An arginine on the target, a YopX protein domain-containing protein from Clostridium botulinum, marked this site: the framework of the starting nanobody packed tyrosine, arginine and tryptophan against it. All structures and changes in binding described here were computed, not measured. Residues are numbered sequentially along each chain, not by an antibody scheme.

Target: MRKIKFRAWDKIDEKIREVTLIDFEYKKVKLLNDYTDESYLRNFEEVILLEYTGLKDVNNKEFYEGDILHIEIKDKKIKNKIIASSNEVVEHKGYKFGVVWGGHRDFIGLDGFYNTTFKVIGNVYEDSKLLQEG

Starting binder: QVQLQESGGGLVQAGGSLRLSCAASGITFDHGIMAWYRQTPGKQRERIAIILKRGSTSYVDSVKGRFTISRDDAKNTMYLQMNSLIPEDTAVYYCNLLNTYEPPLRGFWGRGTQVTVSS

Predicted starting complex, target first:
């Protein structure tokens, strides 16, 4: 079964939260504050839902739509040589999660990367200044 | 349907100025991160200016002090003021919008506008 999970940007608290329930009838989202172990409700318009990509980074961290990845492509022949790197936002386009990548700035699905490490370094809501460092 | 349309490009003498505009339909600019890119034939597309949701701006060194990115949320339009133009600024200029407000989170591109700086 495909794993379906979400985080949310809570516009009120300005925090990324785990989503534990989505109620489409009443248009509510149940969020978990993992520091206090307390759950609370938000209206749909009070959050931005961020979908899990189904992938984990180099540190085994699950990553989501809107996360910022540090991406490094390694040389096939020269051990540990980094041949390209940049910080890119995880986007959702069509049926794929991916990033805008390379000198032509094409959208590349995450499944189209080889000899590559991904590392979650932030998200576009809390850490957007990382996009200025590119 | 989201569309971005650049305008204001053209032929200009070195030392001159141009103002590029990027108008959006189907999405509002105040919900995203916006940037200007440029590309010359045979070269990589370069992000030259970025403006964040809260208004913070950043520029590559080659345009810093000469170019200014701005936006007018009431007109749903982004601008690039280009002063002290040099022949090396000749390129196709693209506007880019990363939607961060309403999933799916993704970027959109304009079709580009040509800027040609003659010596």
């Amino acid at each position: 079964m495909r794993k379906i999970k979400f985080r949310a940007w809570d516009k009120i608290d300005e925090k990324i939260r785990e989503v534990t329930l989505i109620d489409f009838e009443y248009k509510k989202v149940k969020l978990l504050n993992d520091y206090t172990d307390e759950s609370y409700l938000r209206n749909f318009e009070e959050v931005i839902l961020l979908e899990y990509t189904g992938l984990k980074d180099v540190n085994n961290k699950e990553f989501y739509e809107g996360d910022i990845l540090h991406i490094e492509i390694k040389d096939k022949k020269i051990k540990n040589k980094i041949i390209a790197s940049s910080n890119e936002v995880v986007e959702h386009k069509g049926y794929k999660f991916g990033v805008v990548w390379g000198g032509h700035r094409d959208f590349i699905g995450l499944d189209g990367f080889y000899n590559t490490t991904f590392k979650v370094i932030g998200n576009v809501y809390e850490d957007s200044k990382l996009l200025q460092e590119g | 349907q989201v569309q971005l349309q650049e305008s204001g490009g053209g032929l200009v003498q070195a030392g001159g100025s141009l103002r590029l505009s990027c108008a959006a339909s189907g999405i509002t600019f105040d919900h995203g991160i916006m940037a200007w890119y440029r590309q010359t034939p045979g070269k990589q597309r370069e992000r030259i200016a970025i403006i964040l949701k809260r208004g913070s701006t950043s520029y590559v060194d080659s345009v810093k002090g000469r170019f200014t990115i701005s936006r007018d949320d009431a007109k749903n339009t982004m601008y690039l003021q280009m002063n002290s133009l040099i022949p090396e600024d000749t390129a196709v200029y693209y506007c880019n919008l990363l939607n961060t407000y309403e999933p799916p989170l993704r970027g959109f591109w304009g079709r580009g506008t040509q800027v040609t700086v003659s010596s």

That arginine was target Arg105, met by binder Tyr37, Arg45 and Trp109. The binder's CDR3 loop lay across target Glu91, His92 and Tyr125, while CDR2 met the helix carrying target Gln132. Each step made replacements in the parent, the best binder so far.

## Step 1: Ser58Tyr/Tyr101Asp

Ser58 in CDR2 rested against target Gln132, and Tyr101 in CDR3 packed against and hydrogen-bonded to target Lys11. The variant was predicted to bind far more loosely than the parent. It could not be placed reliably on the target, and neither replacement could be blamed alone.

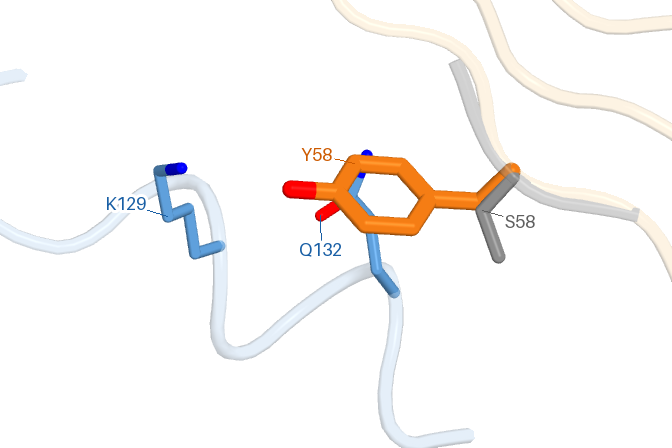
Ser58Tyr laid onto the parent's pose near target Lys129 and Gln132, with the old side chain gray, the new one orange and target residues blue. Each close-up shows one of several predicted models, with close polar atoms joined by dashes; some don't hold up in repeat predictions, and the text doesn't count them.

## Step 2: Thr100Tyr/Pro103Phe/Arg106Trp

In CDR3, Thr100 lay against target Val124 and Tyr125, Pro103 against target Ile48, and Arg106 against target Lys93. With these replacements in place, modelled binding was much worse. No dependable pose emerged; three aromatic side chains may have been too bulky together.

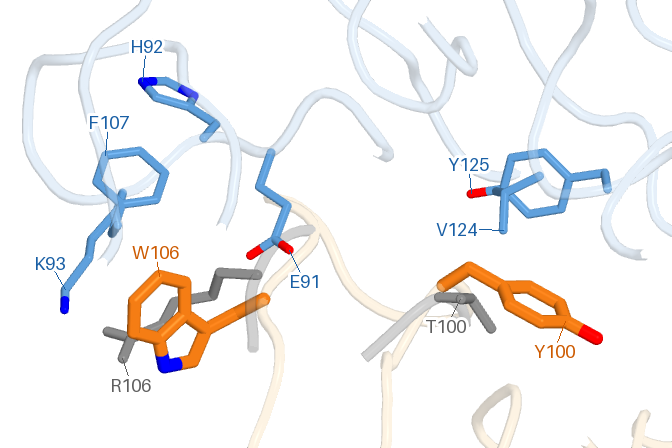
Thr100Tyr and Arg106Trp with target Glu91, His92, Lys93, Val124 and Tyr125.

## Step 3: Thr100Asn/Tyr101Gly/Leu105Lys

Besides Thr100 and Tyr101, this step changed CDR3 Leu105, which touched target Leu50, Glu65 and Tyr125 and paired its backbone with target His92. The replacements left the predicted hold far looser, with no trustworthy pose. Removing a ring and putting charge at a packed position could both have contributed.

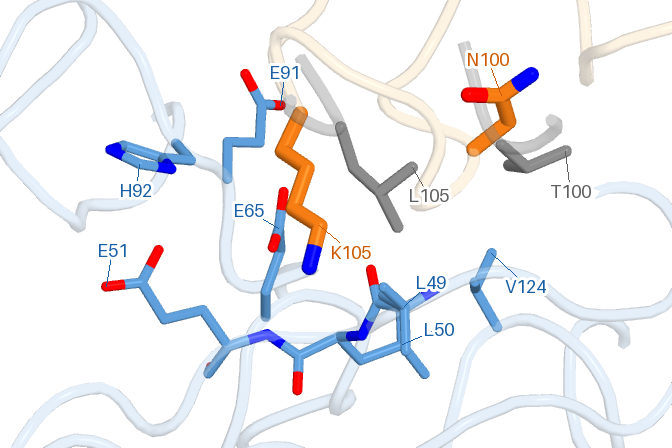
Leu105Lys and Thr100Asn laid onto the parent's pose near target Leu50, Glu65, His92 and Val124.

## Step 4: Arg106Gln

Binder Arg106 pressed against target Lys93, bringing two positive charges together. The variant was predicted to bind more tightly and became the parent. Glutamine only brushed target Glu91, His92 and Lys93, suggesting that it relieved repulsion while staying polar enough for these surroundings.

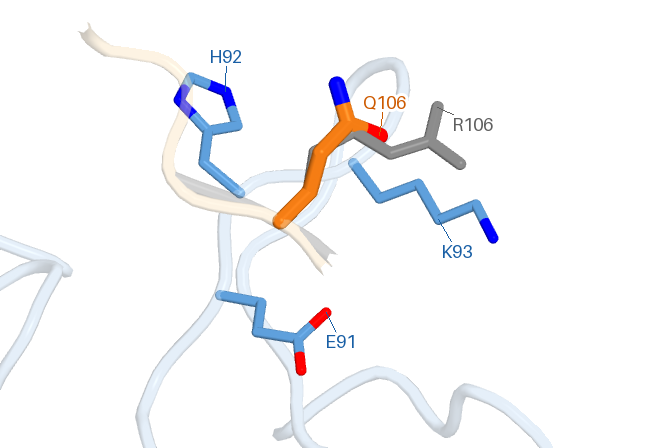
Arg106Gln beside target Glu91, His92 and Lys93.

## Step 5: Leu98Tyr

Leu98 in CDR3 sat against target Val89 and Glu91. With tyrosine in place, computed binding was far worse. Its contacts could not be established, but a long, rigid ring may not have fitted the space that leucine occupied.

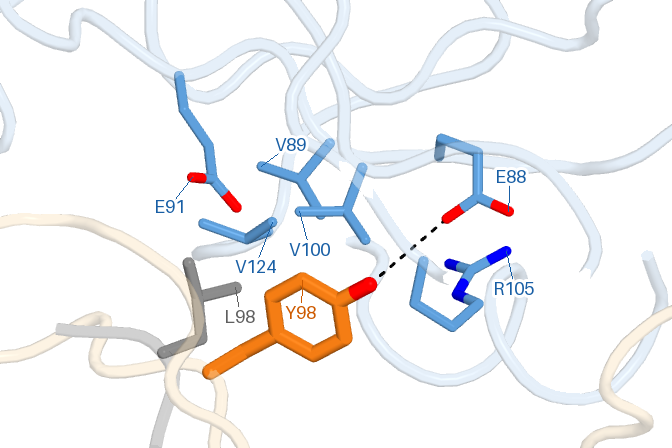
Leu98Tyr among target Val89, Glu91, Val100, Arg105 and Val124.

## Step 6: Pro103Ile/Gln106Tyr

Binder Pro103 contacted target Ile48, while binder Gln106 grazed target Glu91, His92 and Lys93. The pair of replacements left the modelled hold much weaker, and the pose was uncertain. As in step 2, both positions had grown bulkier, but their effects could not be separated.

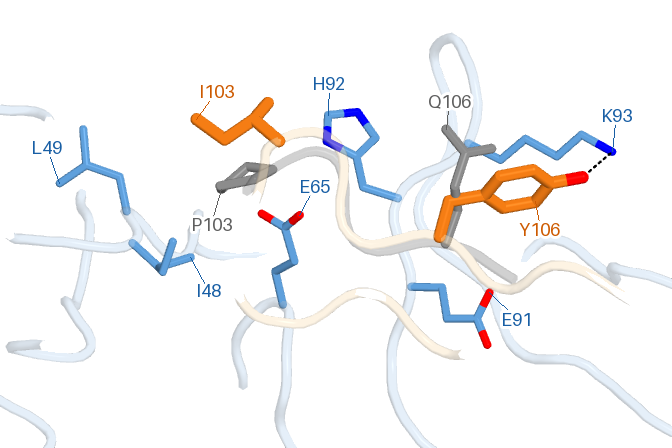
Gln106Tyr and Pro103Ile with target Ile48, Glu91, His92 and Lys93.

## Step 7: Gln106Ile

Here binder Gln106, lightly touching the same target strand, was changed alone. Binding was expected to be far looser than the parent's. There was no reliable pose to explain this, though a nonpolar side chain branching close to the backbone may have suited the loop poorly.

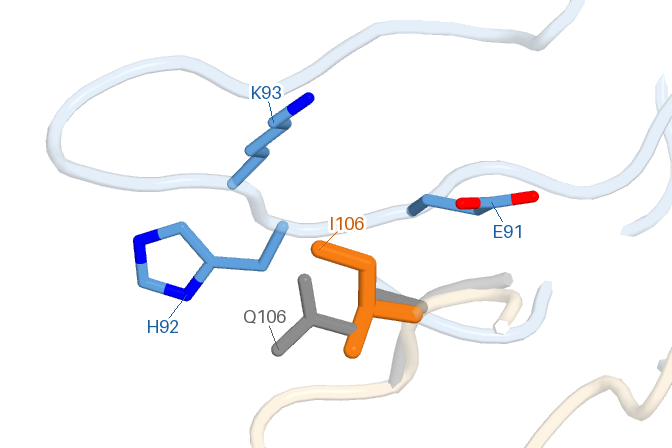
Gln106Ile near target Glu91, His92 and Lys93.

## Step 8: Gln106Met

Binder Gln106, skimming target Lys93 and its neighbours, gave way to an unbranched side chain of similar size. With methionine in place, predicted binding was worse. Methionine packed against target Lys93, so closer contact was no guarantee of improvement. Glutamine's polar amide probably suited this charged patch better, and it stayed.

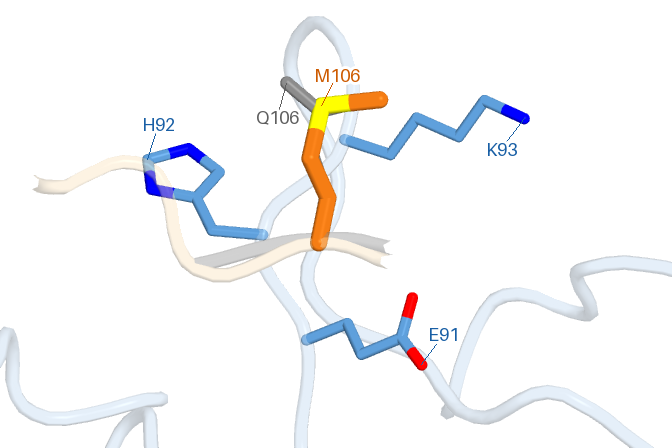
Gln106Met alongside target Glu91, His92 and Lys93.

## Step 9: Ile33Leu

Ile33 in CDR1 made only glancing contact with target Val124, Ser128 and Leu131. The replacement left the computed hold far looser. Leucine no longer reached target Ser128, binder Leu52 and Ser56 lost target Gln132, and binder Arg47 came near the like charge of target Arg105. A small difference in branching apparently disturbed contacts well beyond its own position.

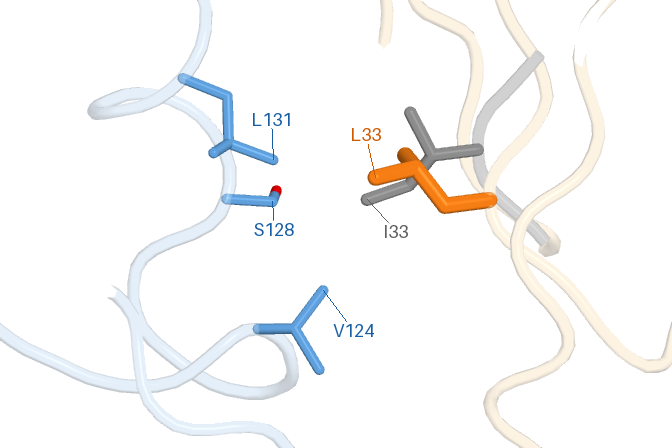
Ile33Leu with target Val124, Ser128 and Leu131.

## Step 10: Gly107Thr

Gly107 in CDR3 hydrogen-bonded to target Glu91 through its backbone. The variant was modelled as tighter than the parent and was carried forward. Threonine kept that bond, added a side-chain hydrogen bond to the same glutamate and packed against target Val100. Its hydroxyl and methyl groups seemed well matched to a carboxylate beside a nonpolar patch.

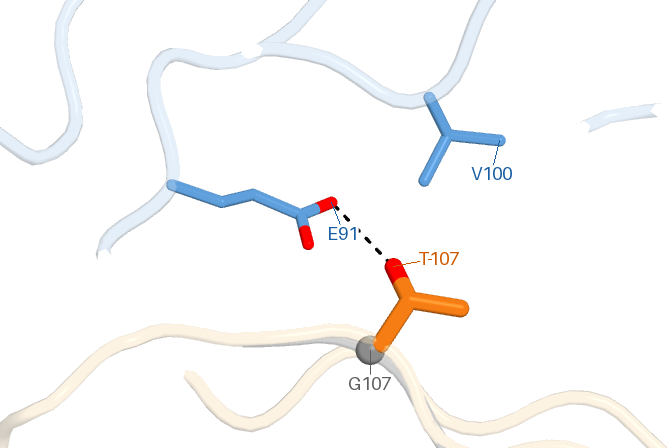
Gly107Thr beside target Glu91 and Val100.

## Step 11: Leu52Tyr

Leu52 in CDR2 lay along the target helix at Ser128, Lys129 and Gln132. With tyrosine there, the binder was predicted to bind much worse. The ring kept the first two contacts but lost target Gln132, and binder Ser56 lost its hydrogen bond to that residue. The extra bulk probably upset the fit against the helix.

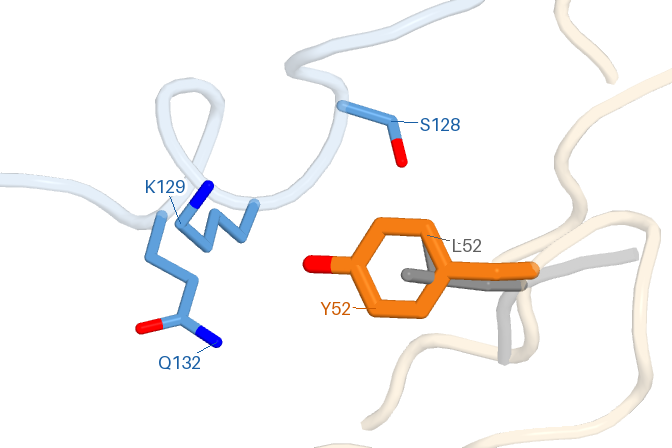
Leu52Tyr with target Ser128, Lys129 and Gln132.

## Step 12: Lys53Val/Arg54Lys

In CDR2, Lys53 had no lasting contact with the target, while Arg54 formed a salt bridge with target Glu14. The replacements tightened the predicted hold, and both were kept. Binder Val53 also lacked a stable contact, and Lys54 scarcely reached target Glu14. The contacts did not explain the gain.

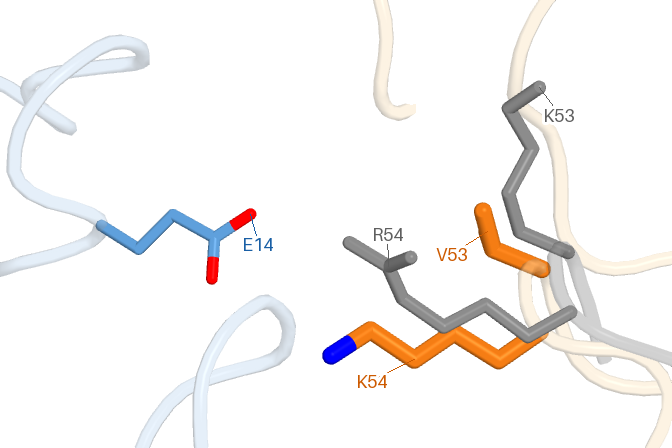
Arg54Lys and Lys53Val with target Glu14.

## Step 13: Met34Leu/Pro103Gly/Pro104Gly

Met34 in CDR1 made no persistent target contact; the CDR3 prolines rested on target Ile48 and His92, respectively. The variant was computed to bind more tightly and became the parent. None of the new residues engaged the target steadily. Binder Tyr101, however, gained a hydrogen bond to target Trp9 and packing against target Trp9 and Lys11, while binder Leu105 lost its contact with target Leu50 and its backbone bond to target Glu65. A more flexible loop may have settled differently, but no single replacement could be credited.

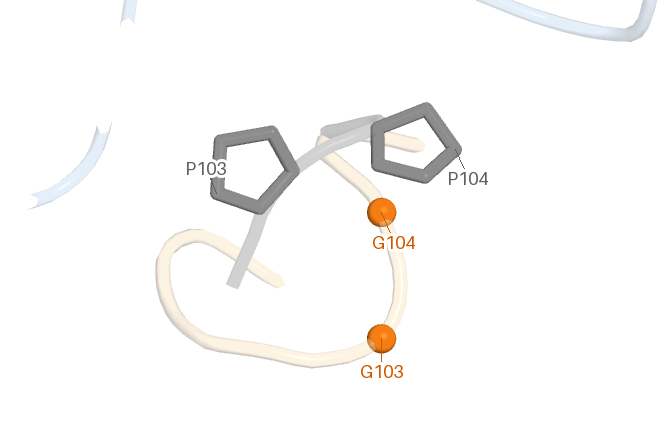
Pro103Gly and Pro104Gly, with the old binder laid onto the new pose.

## Step 14: Thr107Gly

Binder Thr107 hydrogen-bonded to target Glu91 through both backbone and side chain, and touched target Val100. With glycine restored, modelled binding was far worse. Only the backbone bond remained at this position, and the pose shifted. Binder His31 gained contact with target Lys11, and binder Ile33 with target Val124 and Tyr125. Meanwhile, binder Tyr37 lost target Arg105, and binder Gln44 and Arg45 lost target Gly103. Threonine, which was retained, apparently helped to seat the whole binder.

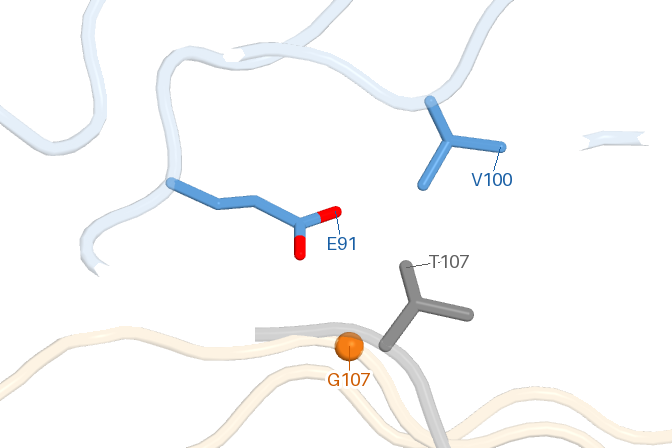
Thr107Gly near target Glu91 and Val100.

## Step 15: Ser58Thr

Binder Ser58 rested against target Gln132. The replacement left the predicted hold about as it was, so the parent stood. Threonine kept the packing and added a hydrogen bond to that glutamine, perhaps merely replacing one with water.

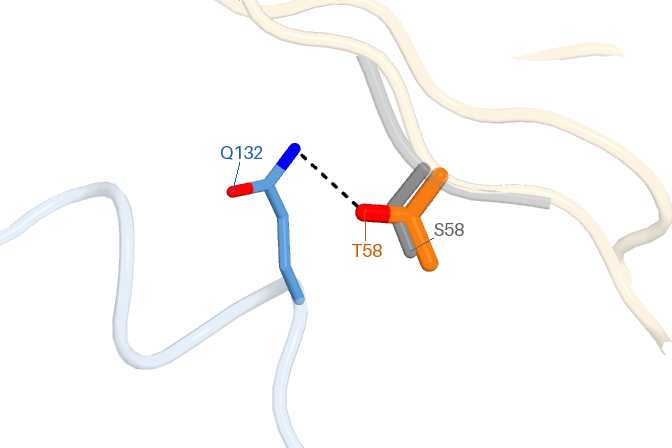
Ser58Thr beside target Gln132.

## The best design and what the target favored

The best design came from step 13 and was predicted to bind far better than the start, with a confidently modelled interface. It carried Met34Leu/Lys53Val/Arg54Lys/Pro103Gly/Pro104Gly/Arg106Gln/Gly107Thr.

Final binder: QVQLQESGGGLVQAGGSLRLSCAASGITFDHGILAWYRQTPGKQRERIAIILVKGSTSYVDSVKGRFTISRDDAKNTMYLQMNSLIPEDTAVYYCNLLNTYEGGLQTFWGRGTQVTVSS

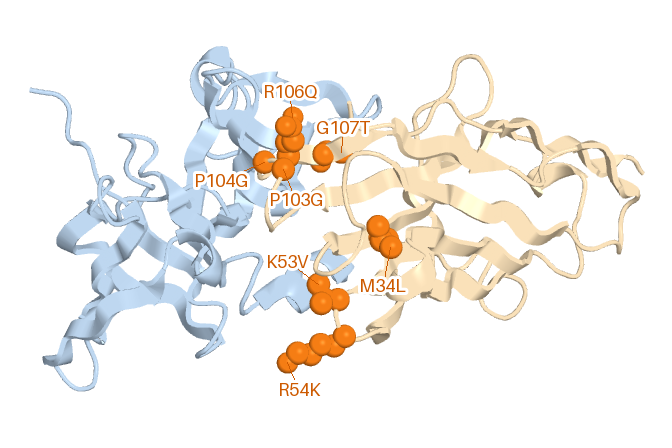
The final complex, with the target pale blue, the binder pale orange and side chains that differ from the start as orange spheres.

In the favored design, CDR3 carried much of the interface. Binder Thr107 had the clearest support, offering a small side chain that bonded to target Glu91 and packed against target Val100. Nearby, aliphatic binder Leu98 met target Val89, binder Thr100 and Leu105 lay against target Tyr125, aromatic binder Tyr101 reached target Trp9, and acidic binder Glu102 formed a salt bridge with target Lys11. Outside that loop, binder Leu52 and the small, polar Ser56 and Ser58 held target Gln132, while framework Tyr37, Arg45 and Trp109, never varied, packed against target Arg105.

The predictions favored neutral, polar glutamine at binder position 106 over arginine, isoleucine or methionine. They also favored glycines at binder positions 103 and 104, though only as tested together with Leu34. They argued against tyrosine at binder positions 52 and 98, against leucine at 33, and against removing the threonine side chain at 107.